Researcher: The target is a DUF222 domain-containing protein from Stackebrandtia, possibly just one domain of it, and the design is a 71-residue minibinder.

Target sequence: MSDIETLGARVRGIAAELPVPDTQKAEQRLAEAHAGLSSALRESVEPAGIPQLARAREHVSKAMAVLSTASDNLDEYLISIGLNTAGNINESTSPDETVPVEVAPGSADWWRERVNTISEGDAKTEPGEVTVTRLFSELVERARRGDRDGYRDRLLVAGAGNGSKLPGLSWPLIRNLTADILGHAPTPKDDDRLRGLVRDPVRRLLPKLPEDVTLSQLHGACSLPHVAKDSEGRETDEKPHPADTAATGPAIVAALLSAREKVKGDR

Starting binder: SYSPEEVADFYDEQLRDIKAAVEDYLYYLGDEDPDPDEVEEIARSILEEQKEEYREDFGGDFPEFQRRILE

What is the site like?

Modeller: It is mostly helical, mixing nonpolar residues such as F136, L169, W171 and L173 with positive ones such as R134, K165 and R175, beside a loop carrying K239. All structures and outcomes here are computed, not measured, so real binding may differ.

Researcher: Take D17Y with I46Q. In the binder's first helix, D17 touches target W171 and forms a salt bridge with R175; in the second, I46 touches target K165. Is this candidate predicted to outperform the starting design?

Modeller: No, it is predicted to underperform. Y17 and Q46 still reach W171 and K165, but the binder shifts and the salt bridge disappears. Losing that charge pair is a plausible cause, though I46Q may contribute.

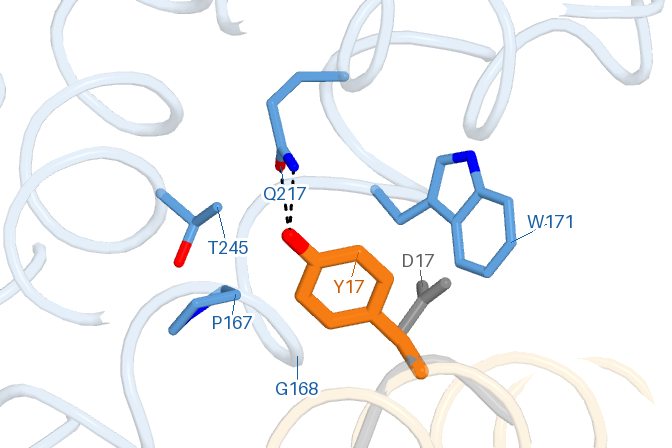
D17Y near target W171, with the old binder laid onto the new pose, the old side chain gray, the new orange and target residues blue. Here and below, any dashes link polar atoms that lie close in one sampled model; the text counts only contacts that most of the models share.

Researcher: Tell me whether L29I with E53D affects predicted binding. L29, in helix one, has no lasting contact; E53, in helix two, hydrogen-bonds to target T133 and the backbone of V132 and T133.

Modeller: It doesn't appear to. I29 grazes target P105, while the shorter D53 touches T131 and T133 without those hydrogen bonds. The binder moves, and its D24 settles against target K239, perhaps compensating. The starting design remains the parent sequence.

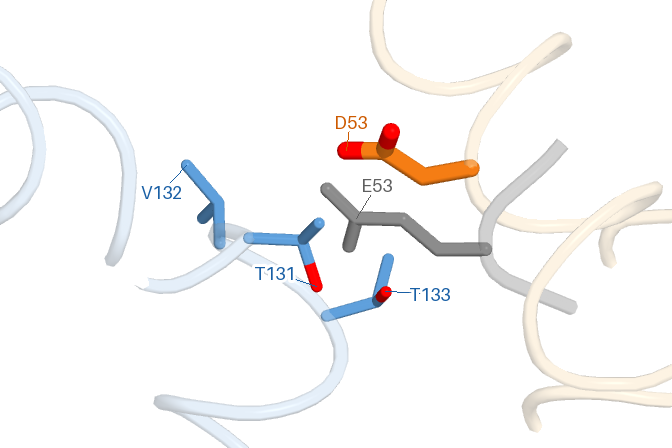
E53D beside target T131, V132 and T133.

Researcher: Is predicted binding enhanced by E13A with E52R? E13, in helix one, forms a salt bridge with target R175; E52, in helix two, makes no regular contact.

Modeller: Yes, the model has it enhanced, and this becomes the parent sequence. A13 gives up the salt bridge and R52 only brushes target V45, so the contacts don't explain the gain.

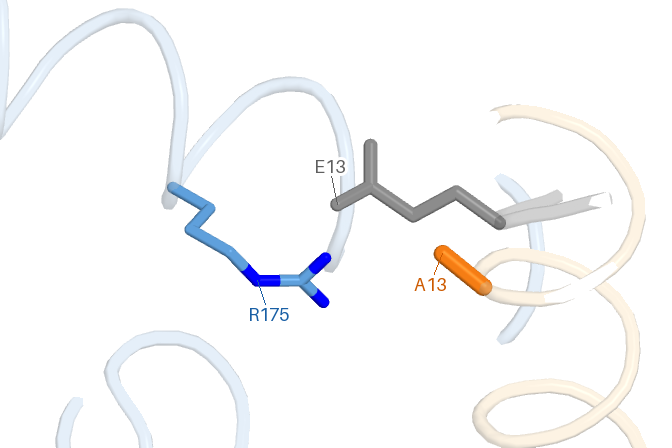
E13A near target R175.

Researcher: Does D17E with Y25W strengthen the modelled hold? D17 meets target W171 and R175, and Y25, also in helix one, rests against target S164 and P242.

Modeller: No, predicted binding gets much weaker, and the model cannot place the binder reliably. Both side chains grow, so either might overcrowd its spot, even with the negative charge retained.

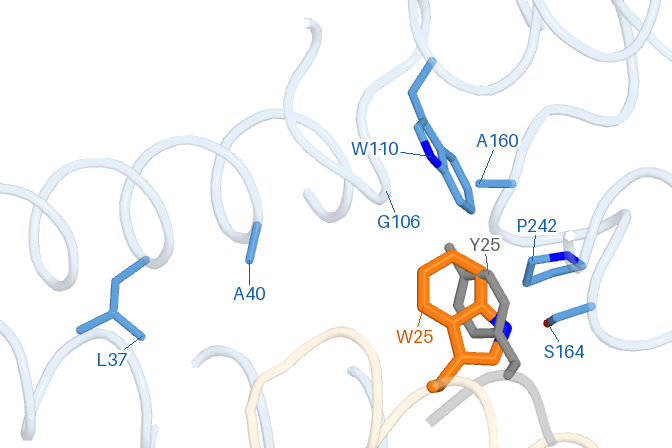
Y25W near target W110, S164 and P242.

Researcher: In helix three, Q66 touches target L173 and N176, and L70 touches those plus L177 and L257. Is Q66L with L70K expected to outperform the parent sequence?

Modeller: No, it is expected to underperform. L66 keeps its neighbours. K70 gains a hydrogen bond to target N176 and a salt bridge with D180, but leaves L173 and approaches the positive R260. Repulsion and poorer nonpolar packing may outweigh the new bonds.

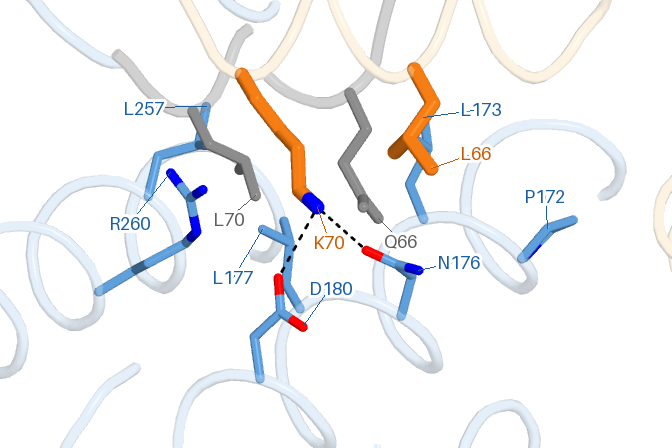
L70K and Q66L near target L173, N176, D180 and R260.

Researcher: Tell me whether Q50F with R52E changes predicted binding. In helix two, Q50 touches target L169, and R52 skims target V45.

Modeller: It seems to: predicted binding improves, and both mutations carry forward. F50 spreads across target V132, K165, G168 and L169, while the restored E52 makes no lasting contact. Binder Q14 and Q66 gain hydrogen bonds to target G168 and N176. The ring probably helps by covering nonpolar surface, including the space glycine leaves open.

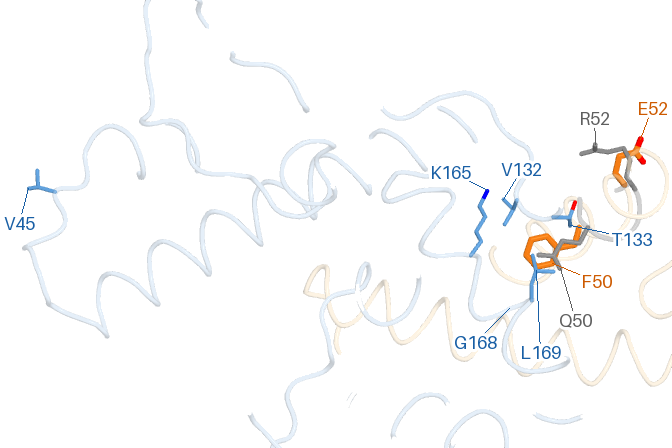
Q50F and R52E with target V45, V132, K165, G168 and L169.

Researcher: Is modelled binding enhanced by Y25I with F65K? Y25 lies against target S164 and P242; F65, in helix three, against target T133, F136 and L169.

Modeller: No, it is predicted to be greatly diminished, with no dependable placement. Burying lysine's charge in that nonpolar patch is probably costly, though the ring at 25 is lost too.

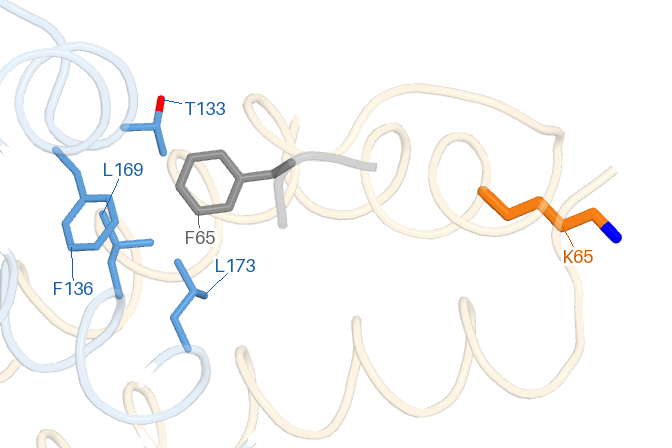
F65K laid onto the earlier design's pose, near target T133, F136 and L169.

Researcher: Does D17F with E71D strengthen predicted binding? D17 touches target W171 and P172 and pairs with R175; E71, the binder's last residue, grazes target R144.

Modeller: No, predicted binding gets weaker. D71 still grazes R144, and F17 touches W171, P172 and A221 but cannot form the salt bridge. With the tyrosine and glutamate results, this suggests position 17 suits an acid, specifically a short one.

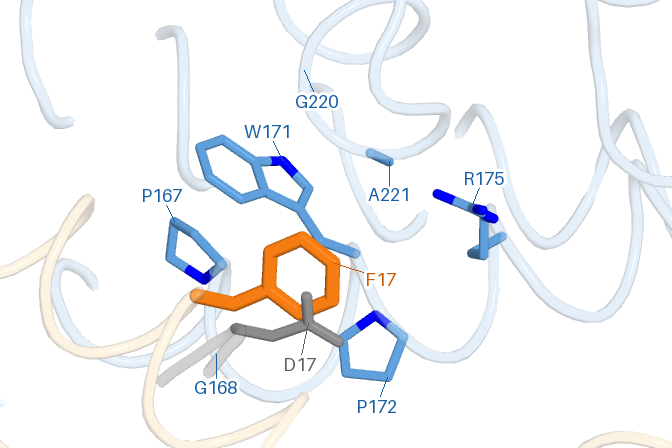
D17F among target W171, P172, R175 and A221.

Researcher: Is F50L with K51R predicted to outperform the parent sequence? F50 covers target V132, K165, G168 and L169; its neighbour K51 has no consistent contact.

Modeller: No, it is predicted to underperform badly. R51 stays out of the interface, and L50 reaches only V132 and L169. Helix three loses contacts too, and binder R16 nears the like-charged target R175. Leucine seems too small to replace the ring.

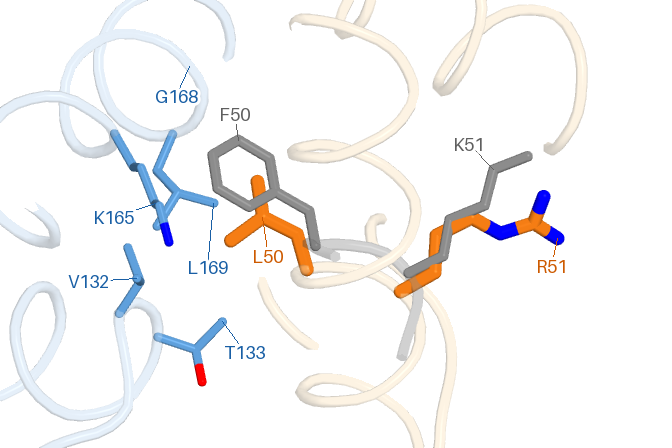
F50L and K51R near target V132, K165, G168 and L169.

Researcher: Tell me whether F50N with Q66R affects expected binding. F50 covers that same patch, and Q66 touches target L173 and hydrogen-bonds to N176.

Modeller: It seems to: expected binding weakens sharply, and no convincing arrangement emerges. A small polar residue at 50 presumably leaves the patch uncovered, but arginine's bulk and charge at 66 could also hurt.

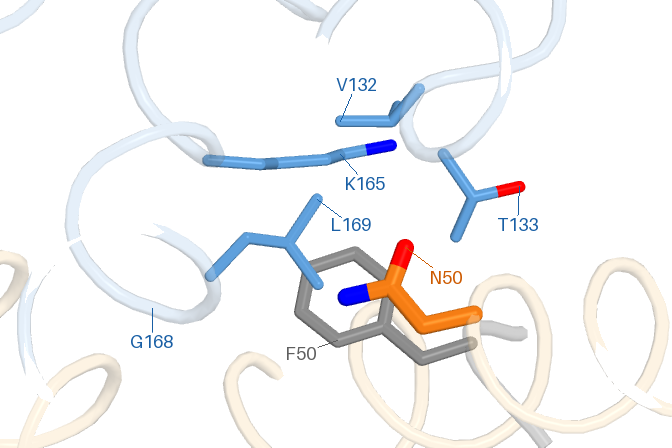
F50N laid onto the earlier design's pose, near target V132, K165, G168 and L169.

Researcher: Is predicted binding enhanced by E53I with D57S? In helix two, E53 hydrogen-bonds to target V132 and T133, while D57 hydrogen-bonds to target T131 and forms a salt bridge with R134.

Modeller: No, it is heavily diminished in the prediction, and the binder's position becomes uncertain. These acids suit the start of a target helix, where backbone NH groups are exposed. Since the D53 candidate is tolerated, removing both charges may matter more than losing E53's particular bonds.

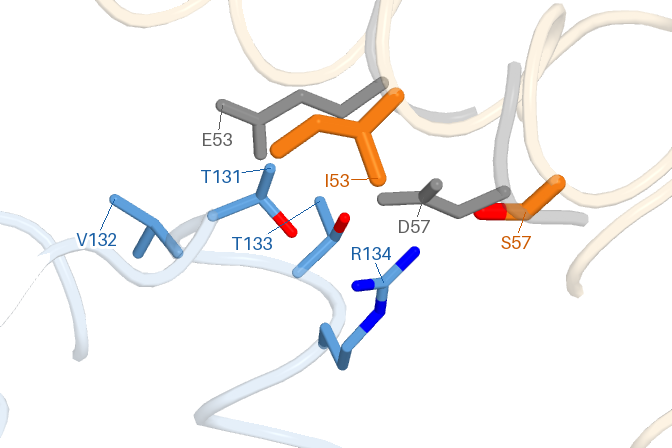
E53I and D57S laid onto the earlier design's pose, beside target T131 to R134.

Researcher: Does A21T with E49Q strengthen the modelled hold? A21, in helix one, touches target P167; E49, in helix two, forms a salt bridge with target K165.

Modeller: Yes, it is predicted to strengthen binding, giving a new parent sequence. T21 stays against P167, and Q49 hydrogen-bonds to K165 instead. The binder resettles, bringing E53 against target V132 and adding a hydrogen bond from D57 to target T133, although Q66 loses its bond to N176. That closer seating may explain the gain, which neither mutation can claim alone.

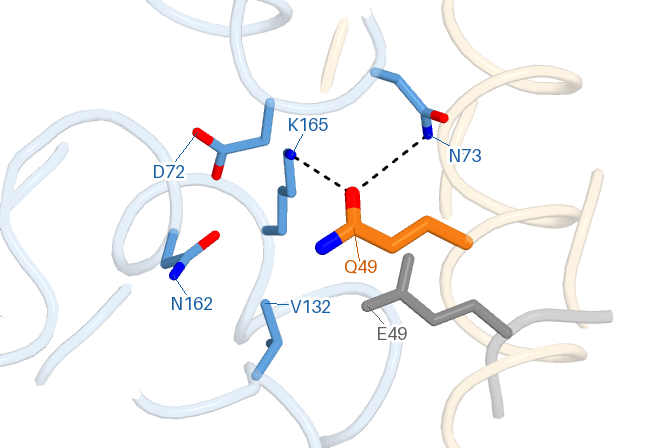
E49Q near target V132, N162 and K165.

Researcher: Is E41R with Q66N expected to outperform this parent sequence? E41, in helix two, has no regular contact, and Q66 touches target L173 and N176.

Modeller: No, it is expected to underperform by a wide margin. R41 makes no lasting contact, and the shorter N66 loses N176. The binder shifts, taking F50 off target G168 and E53 off target V132. Lost reach at 66 could be responsible, but so could the charge reversal.

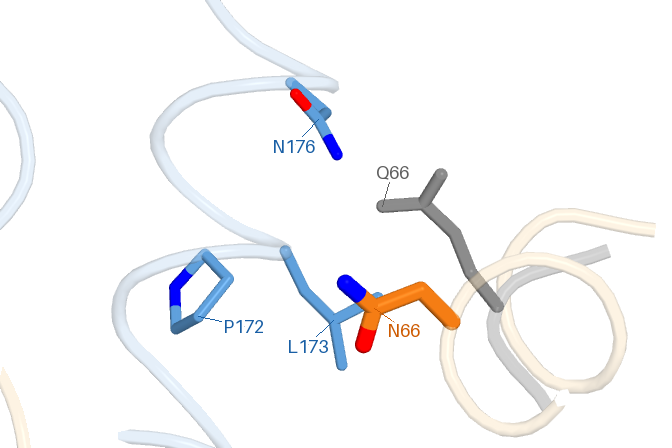
Q66N near target P172, L173 and N176.

Researcher: Tell me whether Y54A with Q66N affects predicted binding. Y54, in helix two, lies against target T133 and L169, and Q66 against L173 and N176.

Modeller: It seems to: predicted binding weakens greatly. A54 only brushes T133, and N66 again misses N176. Binder F62 slides from target P172 to L169, perhaps into the gap left by the ring.

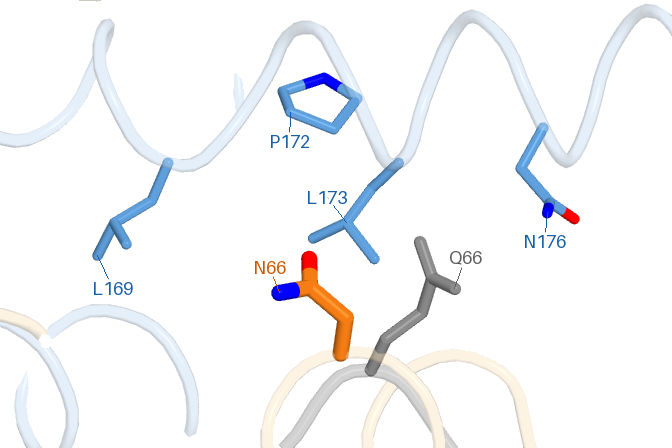
Q66N near target L169, P172, L173 and N176.

Researcher: Is modelled binding enhanced by A20V with Q66N? A20, in helix one, touches target W171, and Q66 spans target L173 and N176.

Modeller: No, it is strongly diminished in the model. V20 keeps W171, N66 keeps only L173, and E53 loses some of its contact with target V132 and T133. Q66N looks the likelier cause because it recurs, though valine also favors helices less than alanine.

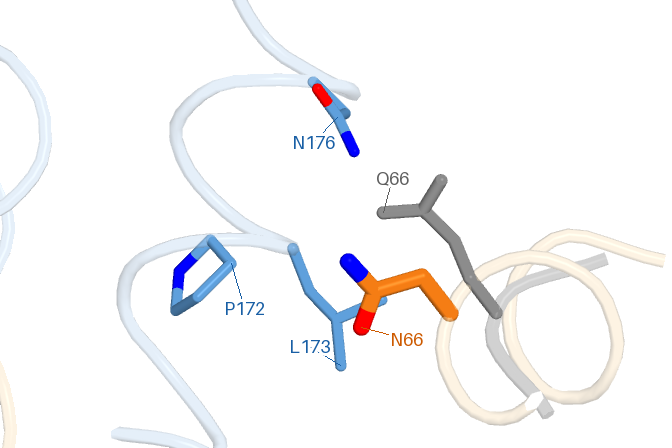
Q66N beside target L173 and N176.

Researcher: Does E41R with Y54A strengthen predicted binding? E41 sits clear of the target, while Y54 touches its T133 and L169.

Modeller: No, predicted binding gets far weaker, even with Q66 retained. R41 reaches target E43, but A54 loses L169, as does binder F65. This suggests Y54 supports the surrounding aromatic packing, although E41R clouds the reading.

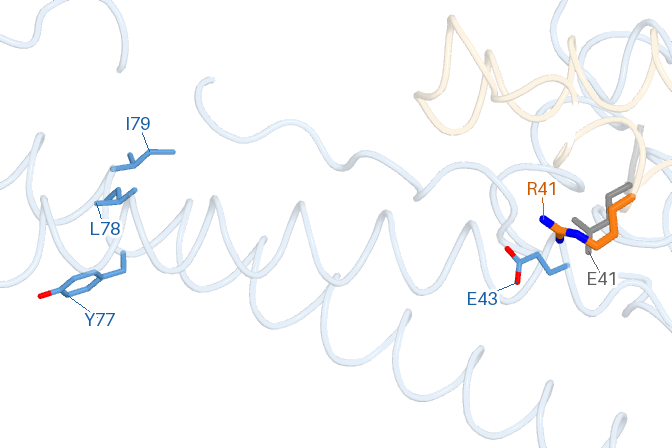
E41R near target E43 and Y77.

Researcher: Is Q66N with E71Q predicted to outperform the parent sequence? Q66 touches target L173 and N176; the terminal E71 skims target R144 and R260.

Modeller: No, it is predicted to fall far short. Q71 loses those light contacts, N66 misses N176, and binder E53 and Y54 loosen from target T133. Asparagine at 66 fares poorly with every partner mutation, which implicates it without isolating it.

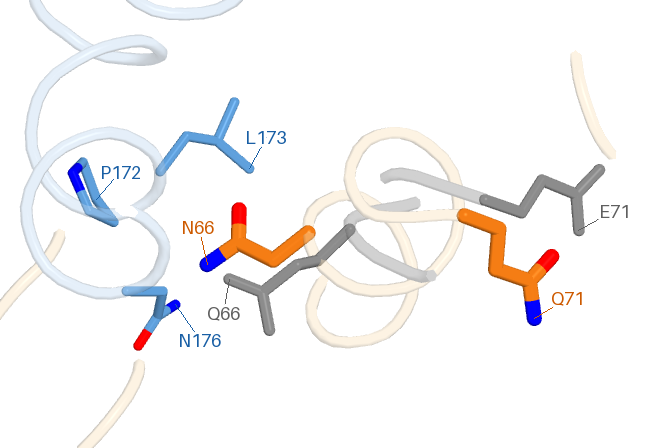
Q66N and E71Q, with target P172, L173 and N176.

Researcher: Tell me whether I18L with E41R affects expected binding. I18, in helix one, grazes target G168, and E41 has no stable contact.

Modeller: It seems to: expected binding weakens severely. L18 presses against G168 while binder F50 loses it, and E53 loosens from target V132 and T133. Leucine may displace the ring. R41 again makes no lasting contact, so any harm from it is unexplained.

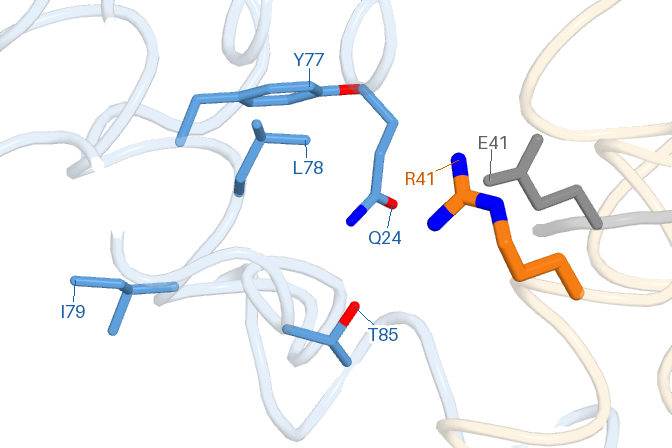
E41R near target Y77, L78 and I79.

Researcher: Which design comes out best overall?

Modeller: The one carrying E13A, A21T, E49Q and Q50F. It is predicted to bind far better than the start, with a confidently modelled interface.

Final binder: SYSPEEVADFYDAQLRDIKATVEDYLYYLGDEDPDPDEVEEIARSILEQFKEEYREDFGGDFPEFQRRILE

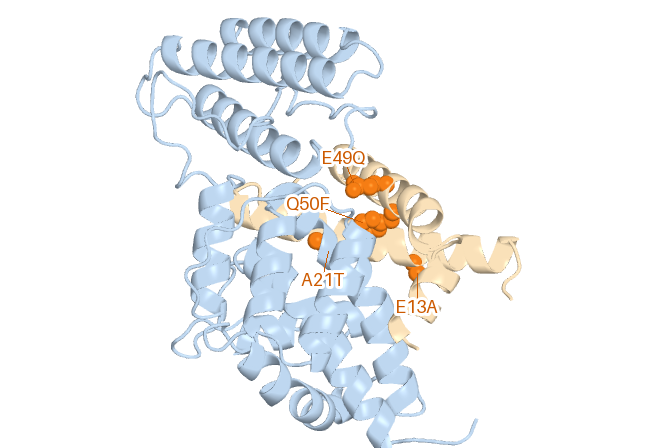
The final complex, with the target pale blue, the binder pale orange and side chains that differ from the start as orange spheres.

Researcher: What does this target want from a binder?

Modeller: The predictions favor aromatic side chains at binder positions 50, 54 and 65 around target L169, with nonpolar I69 and L70 against target L173. They favor acids at 53 and 57 beside target T131 to R134, aspartate at 17 facing R175, and glutamine at 66 reaching N176. Y25 and Y28 cover target P242, although Y28 is never varied.

Not every salt bridge seems necessary: the favored design drops those at 13 and 49. The predictions argue against shrinking the central rings, putting lysine at 65 or 70, placing an aromatic at 17, shortening Q66 and reversing the charge at 41. Because the mutations all come in pairs, each single-position preference remains an inference.